User: The target is a PLAT domain-containing protein from Streptomyces.

Target sequence: MADNGSARLAAGAVTFVTANEDRDHDTGINISVRTPDGVEAASISVPFGQFKDGTTAGPYPLDVLTETTKDGLSNGTATVTIHPNGDDTWRFDMRLRLRFTDNTHLSVSAENIELNDDRNTTQISLGGPPN

Starting minibinder: SIEEERVARYRELMRRYEETGDADLMEDAYFVATGLSDKDAVALFGESVRSHPGDAEVLLRLFKKAAKSPEIKAEYRRRLAAQ

Predicted starting complex, target first:
Amino acid sequence: MADNGSARLAAGAVTFVTANEDRDHDTGINISVRTPDGVEAASISVPFGQFKDGTTAGPYPLDVLTETTKDGLSNGTATVTIHPNGDDTWRFDMRLRLRFTDNTHLSVSAENIELNDDRNTTQISLGGPPN
Amino acid sequence: SIEEERVARYRELMRRYEETGDADLMEDAYFVATGLSDKDAVALFGESVRSHPGDAEVLLRLFKKAAKSPEIKAEYRRRLAAQ
Repeated sequence: MADNGSARLAAGAVTFVTANEDRDHDTGINISVRTPDGVEAASISVPFGQFKDGTTAGPYPLDVLTETTKDGLSNGTATVTIHPNGDDTWRFDMRLRLRFTDNTHLSVSAENIELNDDRNTTQISLGGPPN
Repeated sequence: SIEEERVARYRELMRRYEETGDADLMEDAYFVATGLSDKDAVALFGESVRSHPGDAEVLLRLFKKAAKSPEIKAEYRRRLAAQ
């Protein structure tokens, strides 16, 4: 029951779906998964040129950086940062999935994210522990 | 065995991925692969690339991350560089 909260983060993956736009987006993206107290549990950097209009990019596996637990990641964040080449606005959906040693998952979906060179960062809540 | 059950689960997830194109199924298969021995993971990688040649780059990234042996990681890295 509550003891599953001590399960450790084992793996993660992220997928992006570029919104139906009239062109591809030339940007790099970084995802940083952090506990509420700021411990970076996992991250991934995806290089430029991976986000074609109307397509799914990924899944991209995260690097697990620091041992964290399911309870430790509760109410944590995924910080999404883009590095656009020029004045490009990127609209996309993101799905982040984290796997724990007890074979449970934490799934975070964010739809209609809009980032550009003026607002190049957003934070997505991981929410509470999964069922 | 637990290993055999995980291999079967991987194959079932990839079969459903073949039928639907649902990236979540490939992702679930990757999560299963992270728990496999390197021997079984390498075999399933080969099987998966033969079945999904258009997914070779994605599969290389995923199986490189799942690999435990530095030598196997290096082989996948080399194959990725050749893509």

All structures and effects on binding here are a prediction model's presumably reasonable guesses, not measurements.

In the first trial, what does the binder substitution V58F do?

Reply: It is predicted to be deleterious. Val58, on binder helix 4, rests against Pro59 in a target loop. With phenylalanine there is no reliable bound pose, perhaps because the ring is too bulky. The starting sequence remains the working design.

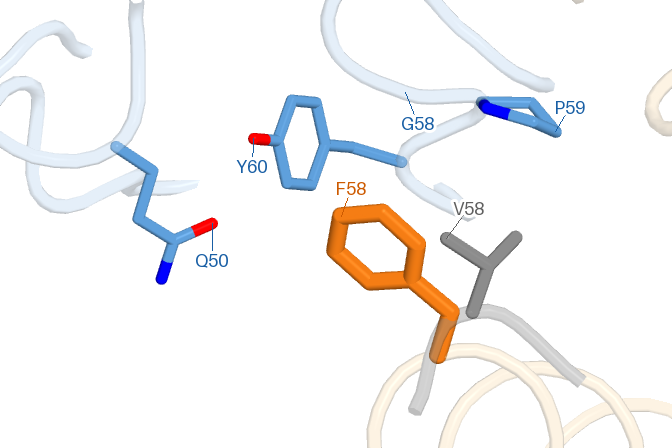
V58F beside target Gly58, Pro59 and Tyr60, with the old side chain gray, the new one orange and target residues blue. In every panel, a dashed line is a polar contact in that particular model; the text follows the consensus of the predictions, so the two can differ.

User: What about F31L, V32Y and L62F?

Reply: Together they are predicted to be neutral, and are not kept. On helix 2, Leu31 loses the phenylalanine's contacts with target Ala13 and His105, while Tyr32 reaches target Arg99, Asn103 and His105. On helix 4, Phe62 adds target Ala13 and Tyr60. The new rings may compensate for the lost one.

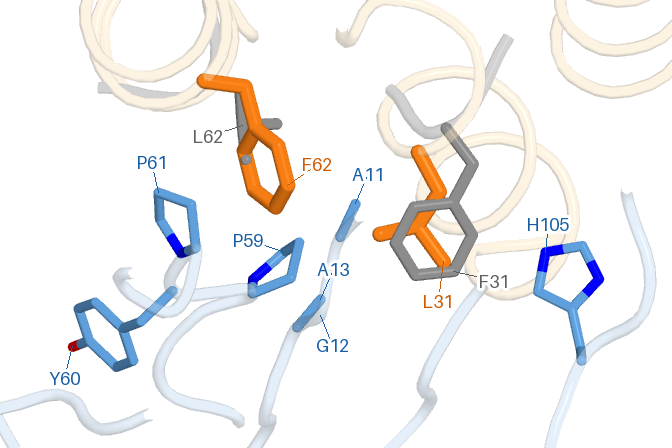
F31L and L62F near target Ala13, Tyr60, Pro61 and His105.

User: And D24N, Y30K and K65E?

Reply: The calculation disfavors them. Binder Asp24 and Lys65 form salt bridges with target Arg95 and Asp63, and binder Tyr30 lies against target Pro61. The variant cannot be placed reliably. Repulsion between binder Glu65 and target Asp63 is one possible cause.

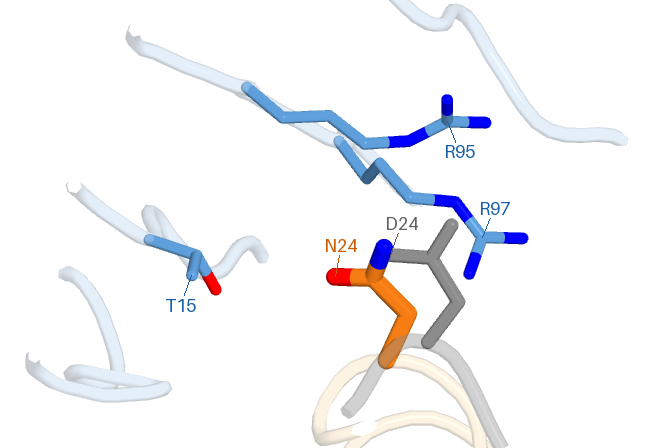
D24N, overlaid on the working design's pose, near target Thr15, Arg95 and Arg97.

User: How do D28N and R61E fare?

Reply: This pair is computed to be unfavorable. It removes the charge pairing binder Asp28 with target Arg97 and reverses that of binder Arg61, which only grazes the target. No dependable pose emerges to show which matters.

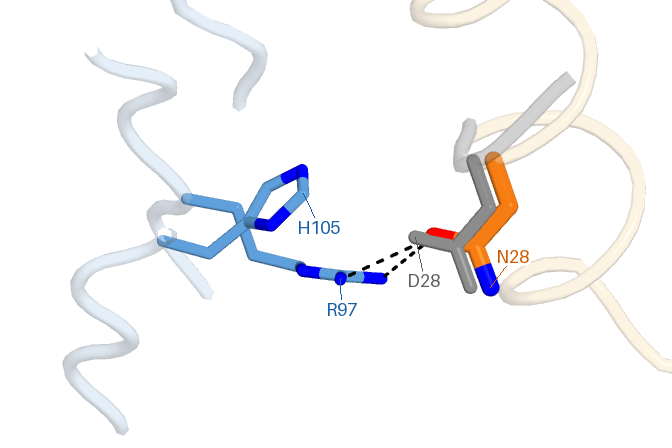
D28N beside target Arg97 and His105.

User: What happens with R61K and L62I?

Reply: They are predicted to be deleterious. Binder Leu62 sits against target Pro59 and Pro61, and the variant's placement is uncertain. Both substitutions preserve chemical class, so side-chain shape may matter here.

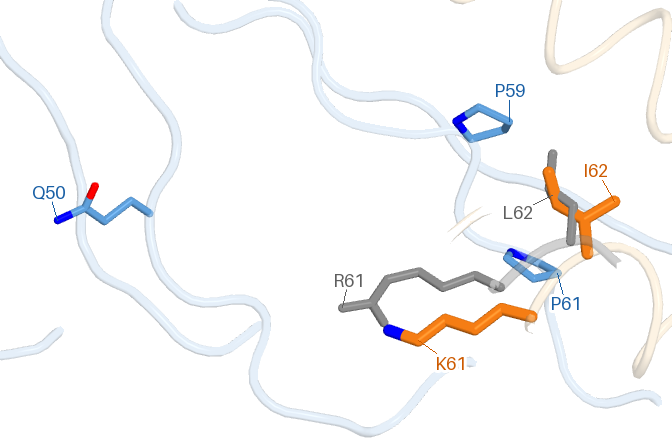
R61K and L62I near target Gln50, Pro59 and Pro61.

User: What about A23S, M26L and V58T?

Reply: This trial is strongly favored by the calculation and becomes the working design. Binder Ser23 skims the target, as alanine does, Leu26 keeps methionine's contact with target Pro59, and Thr58 touches that proline more lightly than valine. These small shifts do not explain the gain, and no substitution can be credited alone.

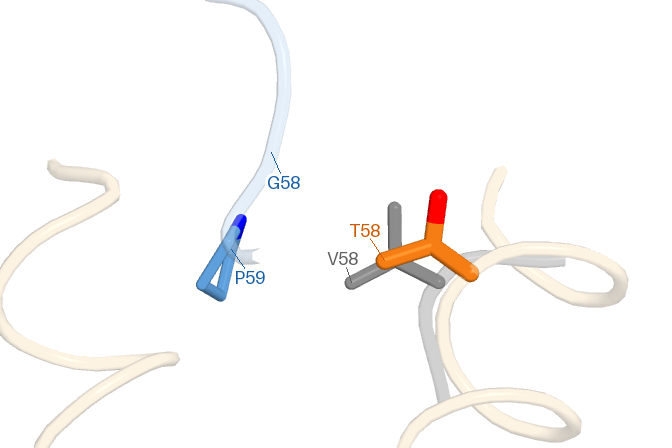
V58T beside target Gly58 and Pro59.

User: From there, what do L26F and D28L do?

Reply: They are computed to be very unfavorable. Binder Phe26 still meets target Pro59, but Leu28 gives up the salt bridge to target Arg97, which pairs with binder Asp24. Either the bulkier ring or a nonpolar group beside the arginine could be responsible.

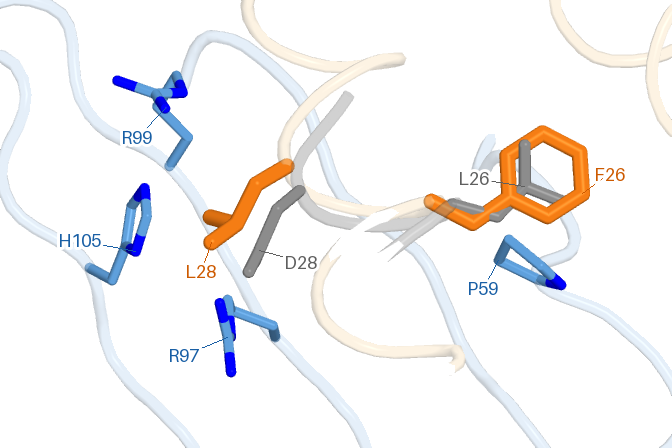
L26F and D28L near target Pro59, Arg97 and His105.

User: And D24I with D28E?

Reply: The predicted effect is neutral, so the working design stays. Binder Ile24 replaces a salt bridge to target Arg95 with packing, and Glu28 hardly reaches target Arg97. New hydrogen bonds, from binder Ser23 to target Arg95 and from the binder's Phe31 backbone to target Arg99, may offset the lost bridges.

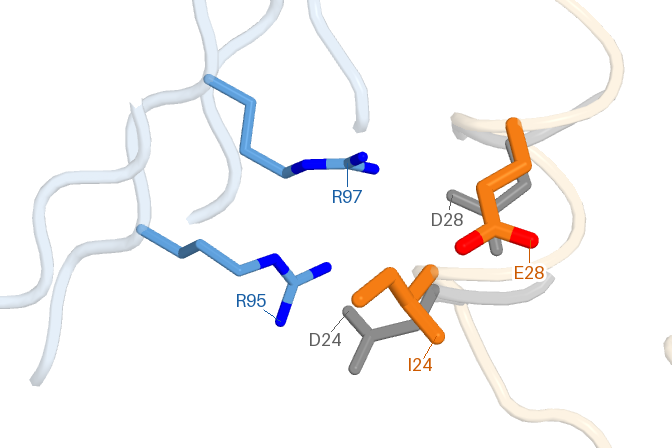
D24I and D28E beside target Arg95 and Arg97.

User: What if D28E comes with K65I?

Reply: That is predicted to be strongly deleterious. Binder Glu28 retains the bridge to target Arg97. Binder Ile65 touches target Pro61 and Asp63 but cannot pair with the acid as lysine does, making that lost charge the likelier cause.

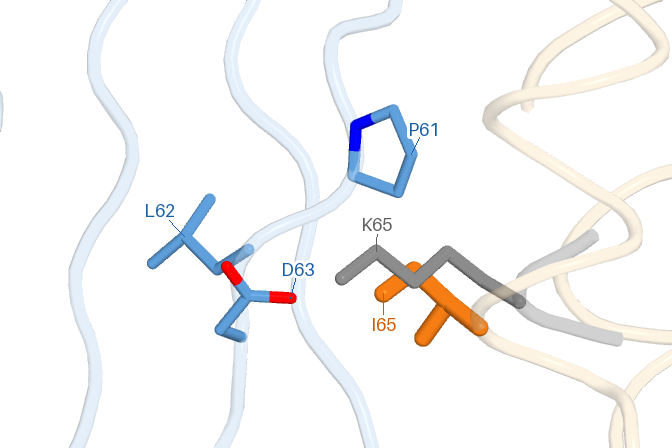
K65I beside target Pro61, Leu62 and Asp63.

User: How about L26V, D28R and F31L?

Reply: The calculation strongly disfavors them, and finds no reliable pose. Binder Arg28 would face target Arg97 with a like charge, while the smaller residues at 26 and 31 could thin the packing on target Pro59 and the neighboring strands.

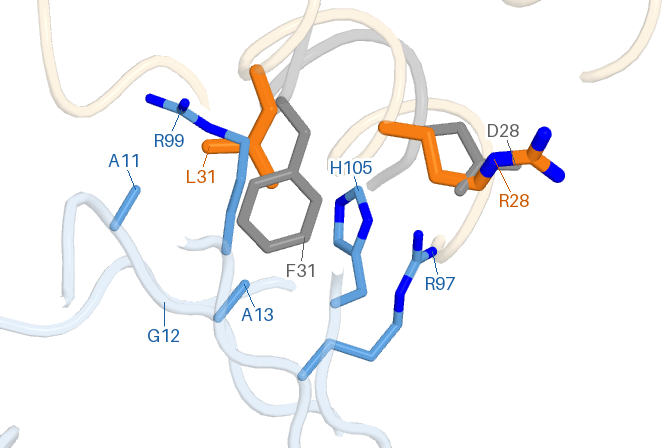
D28R and F31L, overlaid on the working design's pose, near target Ala13, Arg97 and Arg99.

User: What do E27V, Y30L and R61S do?

Reply: They are computed to be highly unfavorable. Binder Val27 keeps glutamate's packing but loses its hydrogen bond to target Thr15 and salt bridge to target Arg97. Binder Leu30 lacks tyrosine's contact with target Pro61, and binder position 61 shifts from target Tyr60 to Pro61. This trial cannot separate those effects.

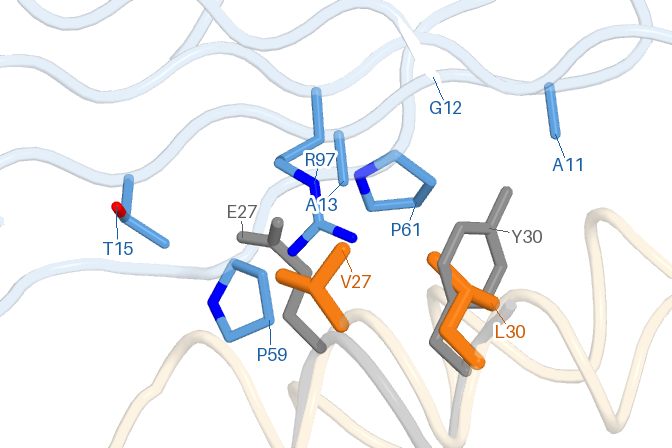
E27V and Y30L near target Thr15, Pro59, Pro61 and Arg97.

User: And S23Y, F31H and K65N?

Reply: This set is predicted to be strongly deleterious, with no trustworthy placement. Binder Phe31 covers target Ala11, Gly12, Ala13, Arg97, Arg99 and His105, a patch that may suit polar histidine poorly. Added bulk at 23 and removal of the charge at 65 could also contribute.

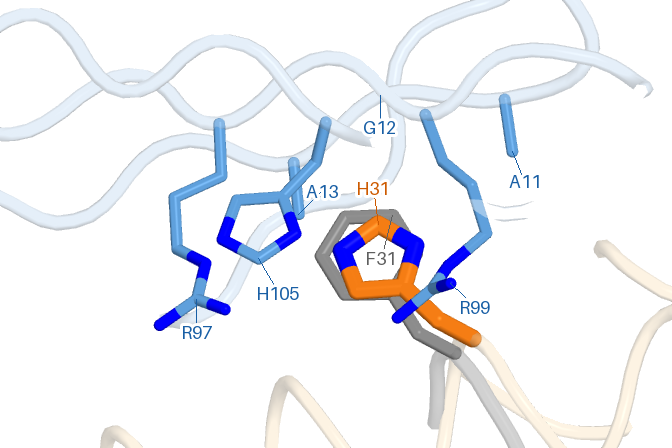
F31H among target Ala11, Gly12, Ala13, Arg97, Arg99 and His105.

User: What about E27K, Y30D and F31R?

Reply: They are heavily disfavored by the calculation. The original residues pack across the target's strands and Pro61, whereas the variant has no convincing pose. Two new positive charges near target Arg97 and Arg99 plausibly bring repulsion, and two aromatic rings are lost.

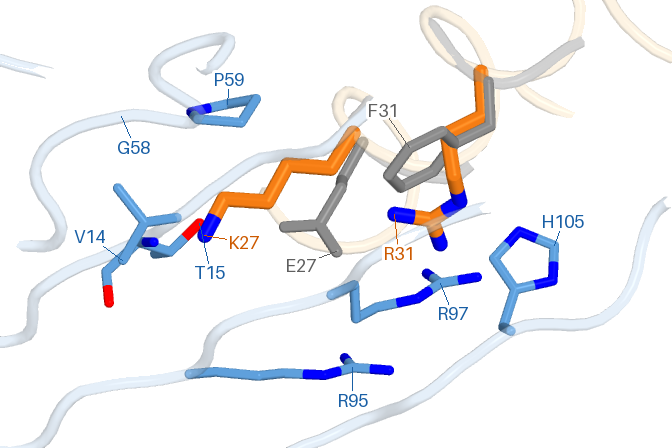
E27K and F31R, overlaid on the working design's pose, near target Arg95, Arg97 and His105.

User: How do T34D and K65Y fare?

Reply: The pair is computed to be very unfavorable. Binder Thr34, on helix 2, hydrogen-bonds to target Arg99, and binder Lys65 pairs with target Asp63. Tyrosine cannot supply that charge, though without a reliable pose either substitution could be responsible.

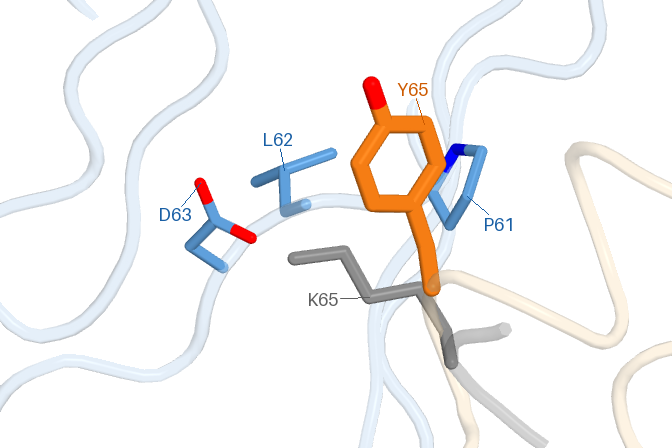
K65Y beside target Pro61, Leu62 and Asp63.

User: What happens with E18G and E27V?

Reply: They are predicted to be strongly beneficial, and both enter the working design. Position 18, on helix 1, has no lasting target contact before or after. Binder Val27 gives up glutamate's polar bonds but still nestles against target Ala13, Pro59 and Arg97. Binder Asp24 now bridges to that arginine, and Phe31 reaches target Leu98.

Valine may suit this partly nonpolar site, although Gly18 could contribute. The earlier loss involving E27V therefore probably depends on its companions, Y30L and R61S.

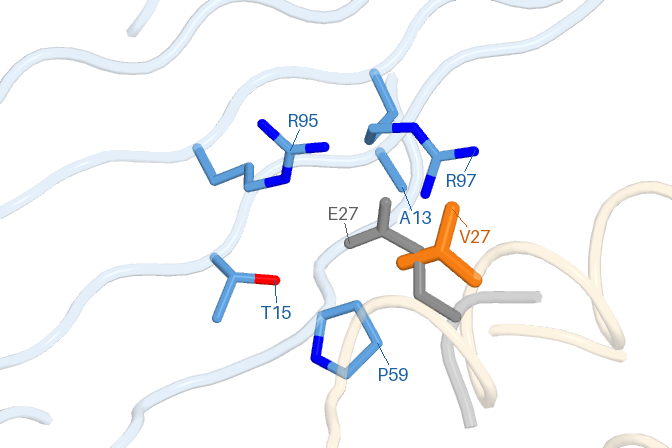
E27V among target Ala13, Thr15, Pro59 and Arg97.

User: And V27E, H52F and K65A?

Reply: The calculation strongly disfavors this trial. Binder Glu27 regains its bridge to target Arg97 as Asp24 loses its own. Binder Ala65 touches target Pro61 but cannot pair with Asp63, and binder loop position 52 makes no stable contact either way. The substitutions at 27 and 65 are the likelier causes.

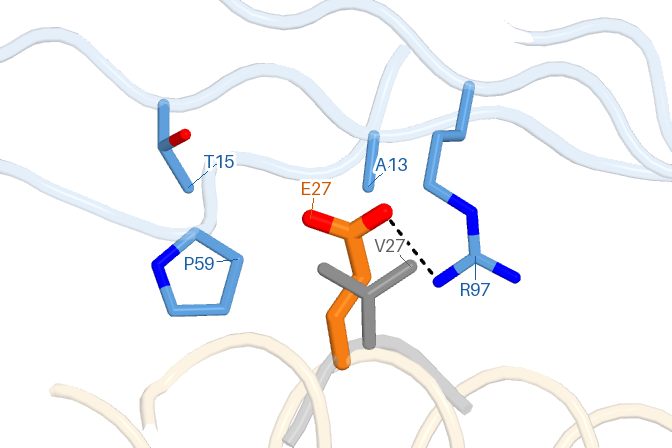
V27E among target Ala13, Thr15, Pro59 and Arg97.

User: What does L26M do alone?

Reply: It is computed to be favorable, returning the starting methionine to the working design. Both side chains lie against target Pro59, but binder Tyr30 now also meets target Ala13, and binder Lys65 adds packing against target Asp63. Flexible, unbranched methionine may let the helices settle more closely.

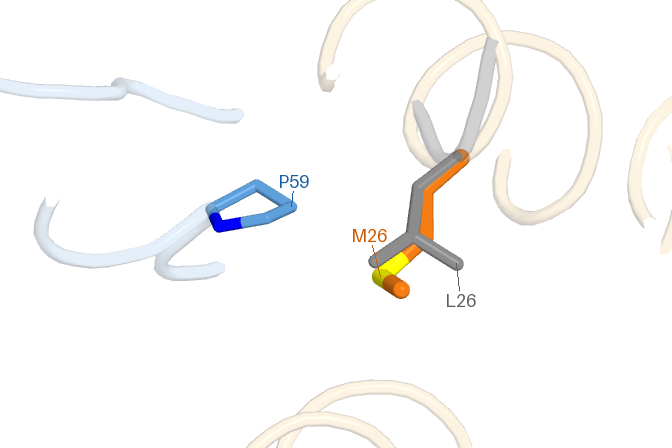
L26M beside target Pro59.

User: How about D24Y, V27E and F31Q?

Reply: These are predicted to be strongly deleterious, leaving the pose unresolved. They remove binder Asp24's bridges to target Arg95 and Arg97 and make two nonpolar packing residues polar, which probably disrupts the fit of helix 2 against the strands.

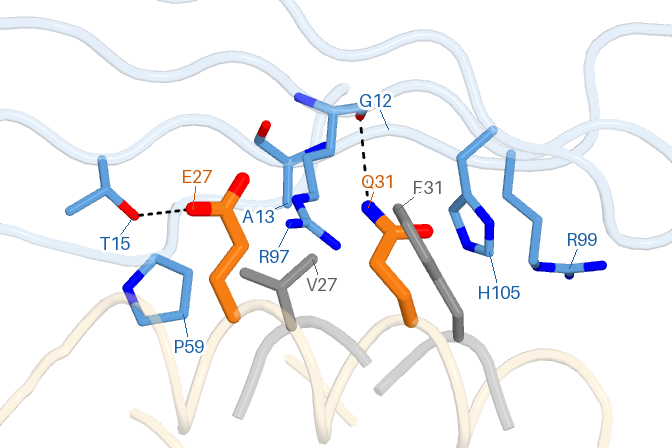
V27E and F31Q near target Ala13, Pro59, Arg97 and Arg99.

User: And D24Q?

Reply: It is predicted to be neutral and is not carried forward. Binder Gln24 still leans on target Arg95 and trades aspartate's salt bridges for hydrogen bonds to target Thr15 and Arg97. A negative charge thus seems dispensable here.

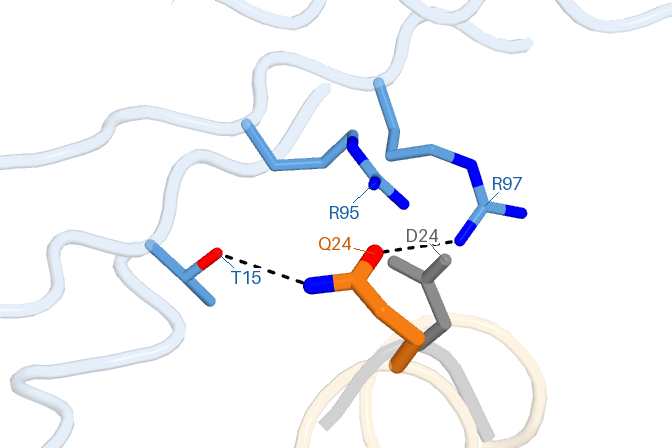
D24Q beside target Thr15, Arg95 and Arg97.

User: Which design is best overall, and what does this target want?

Reply: The working design after L26M is best, and is strongly favored over the start by the calculation. It carries E18G, A23S, E27V and V58T, and its interface is predicted with confidence.

Its sequence: SIEEERVARYRELMRRYGETGDSDLMVDAYFVATGLSDKDAVALFGESVRSHPGDAETLLRLFKKAAKSPEIKAEYRRRLAAQ

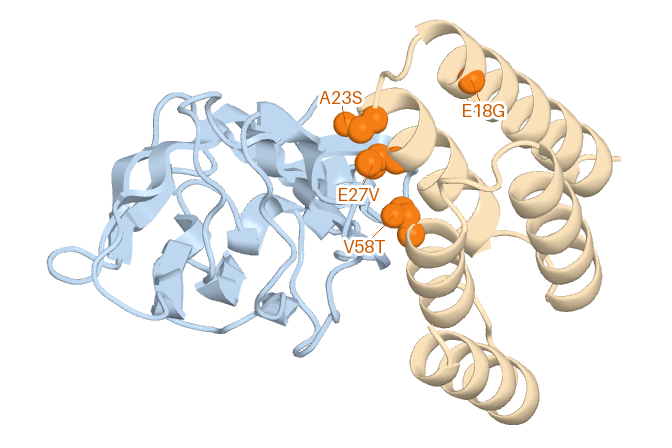
The final complex, with the target pale blue, the binder pale orange and side chains that differ from the start as orange spheres.

The predictions favor a nonpolar center on binder helix 2: Met26 against target Pro59, Val27 between target Ala13, Pro59 and Arg97, Tyr30 over target Ala13 and Pro61, and Phe31 across the strands. Polar residues border it, with binder Asp24, Asp28 and Thr34 engaging target Arg95, Arg97 and Arg99. Position 24 also accepts glutamine.

On helix 4, they favor Thr58, Arg61 and Leu62 along the target's Pro59 to Pro61 loop, with a positive Lys65 facing target Asp63. Every trial replacing that lysine is disfavored, though none changes it alone.

They argue against a bulky ring at binder position 58. Less directly, since the evidence comes from combined substitutions, they also argue against positive charges facing the target's arginines, a nonacidic residue at 28, and charged or small polar replacements for the rings at 30 and 31.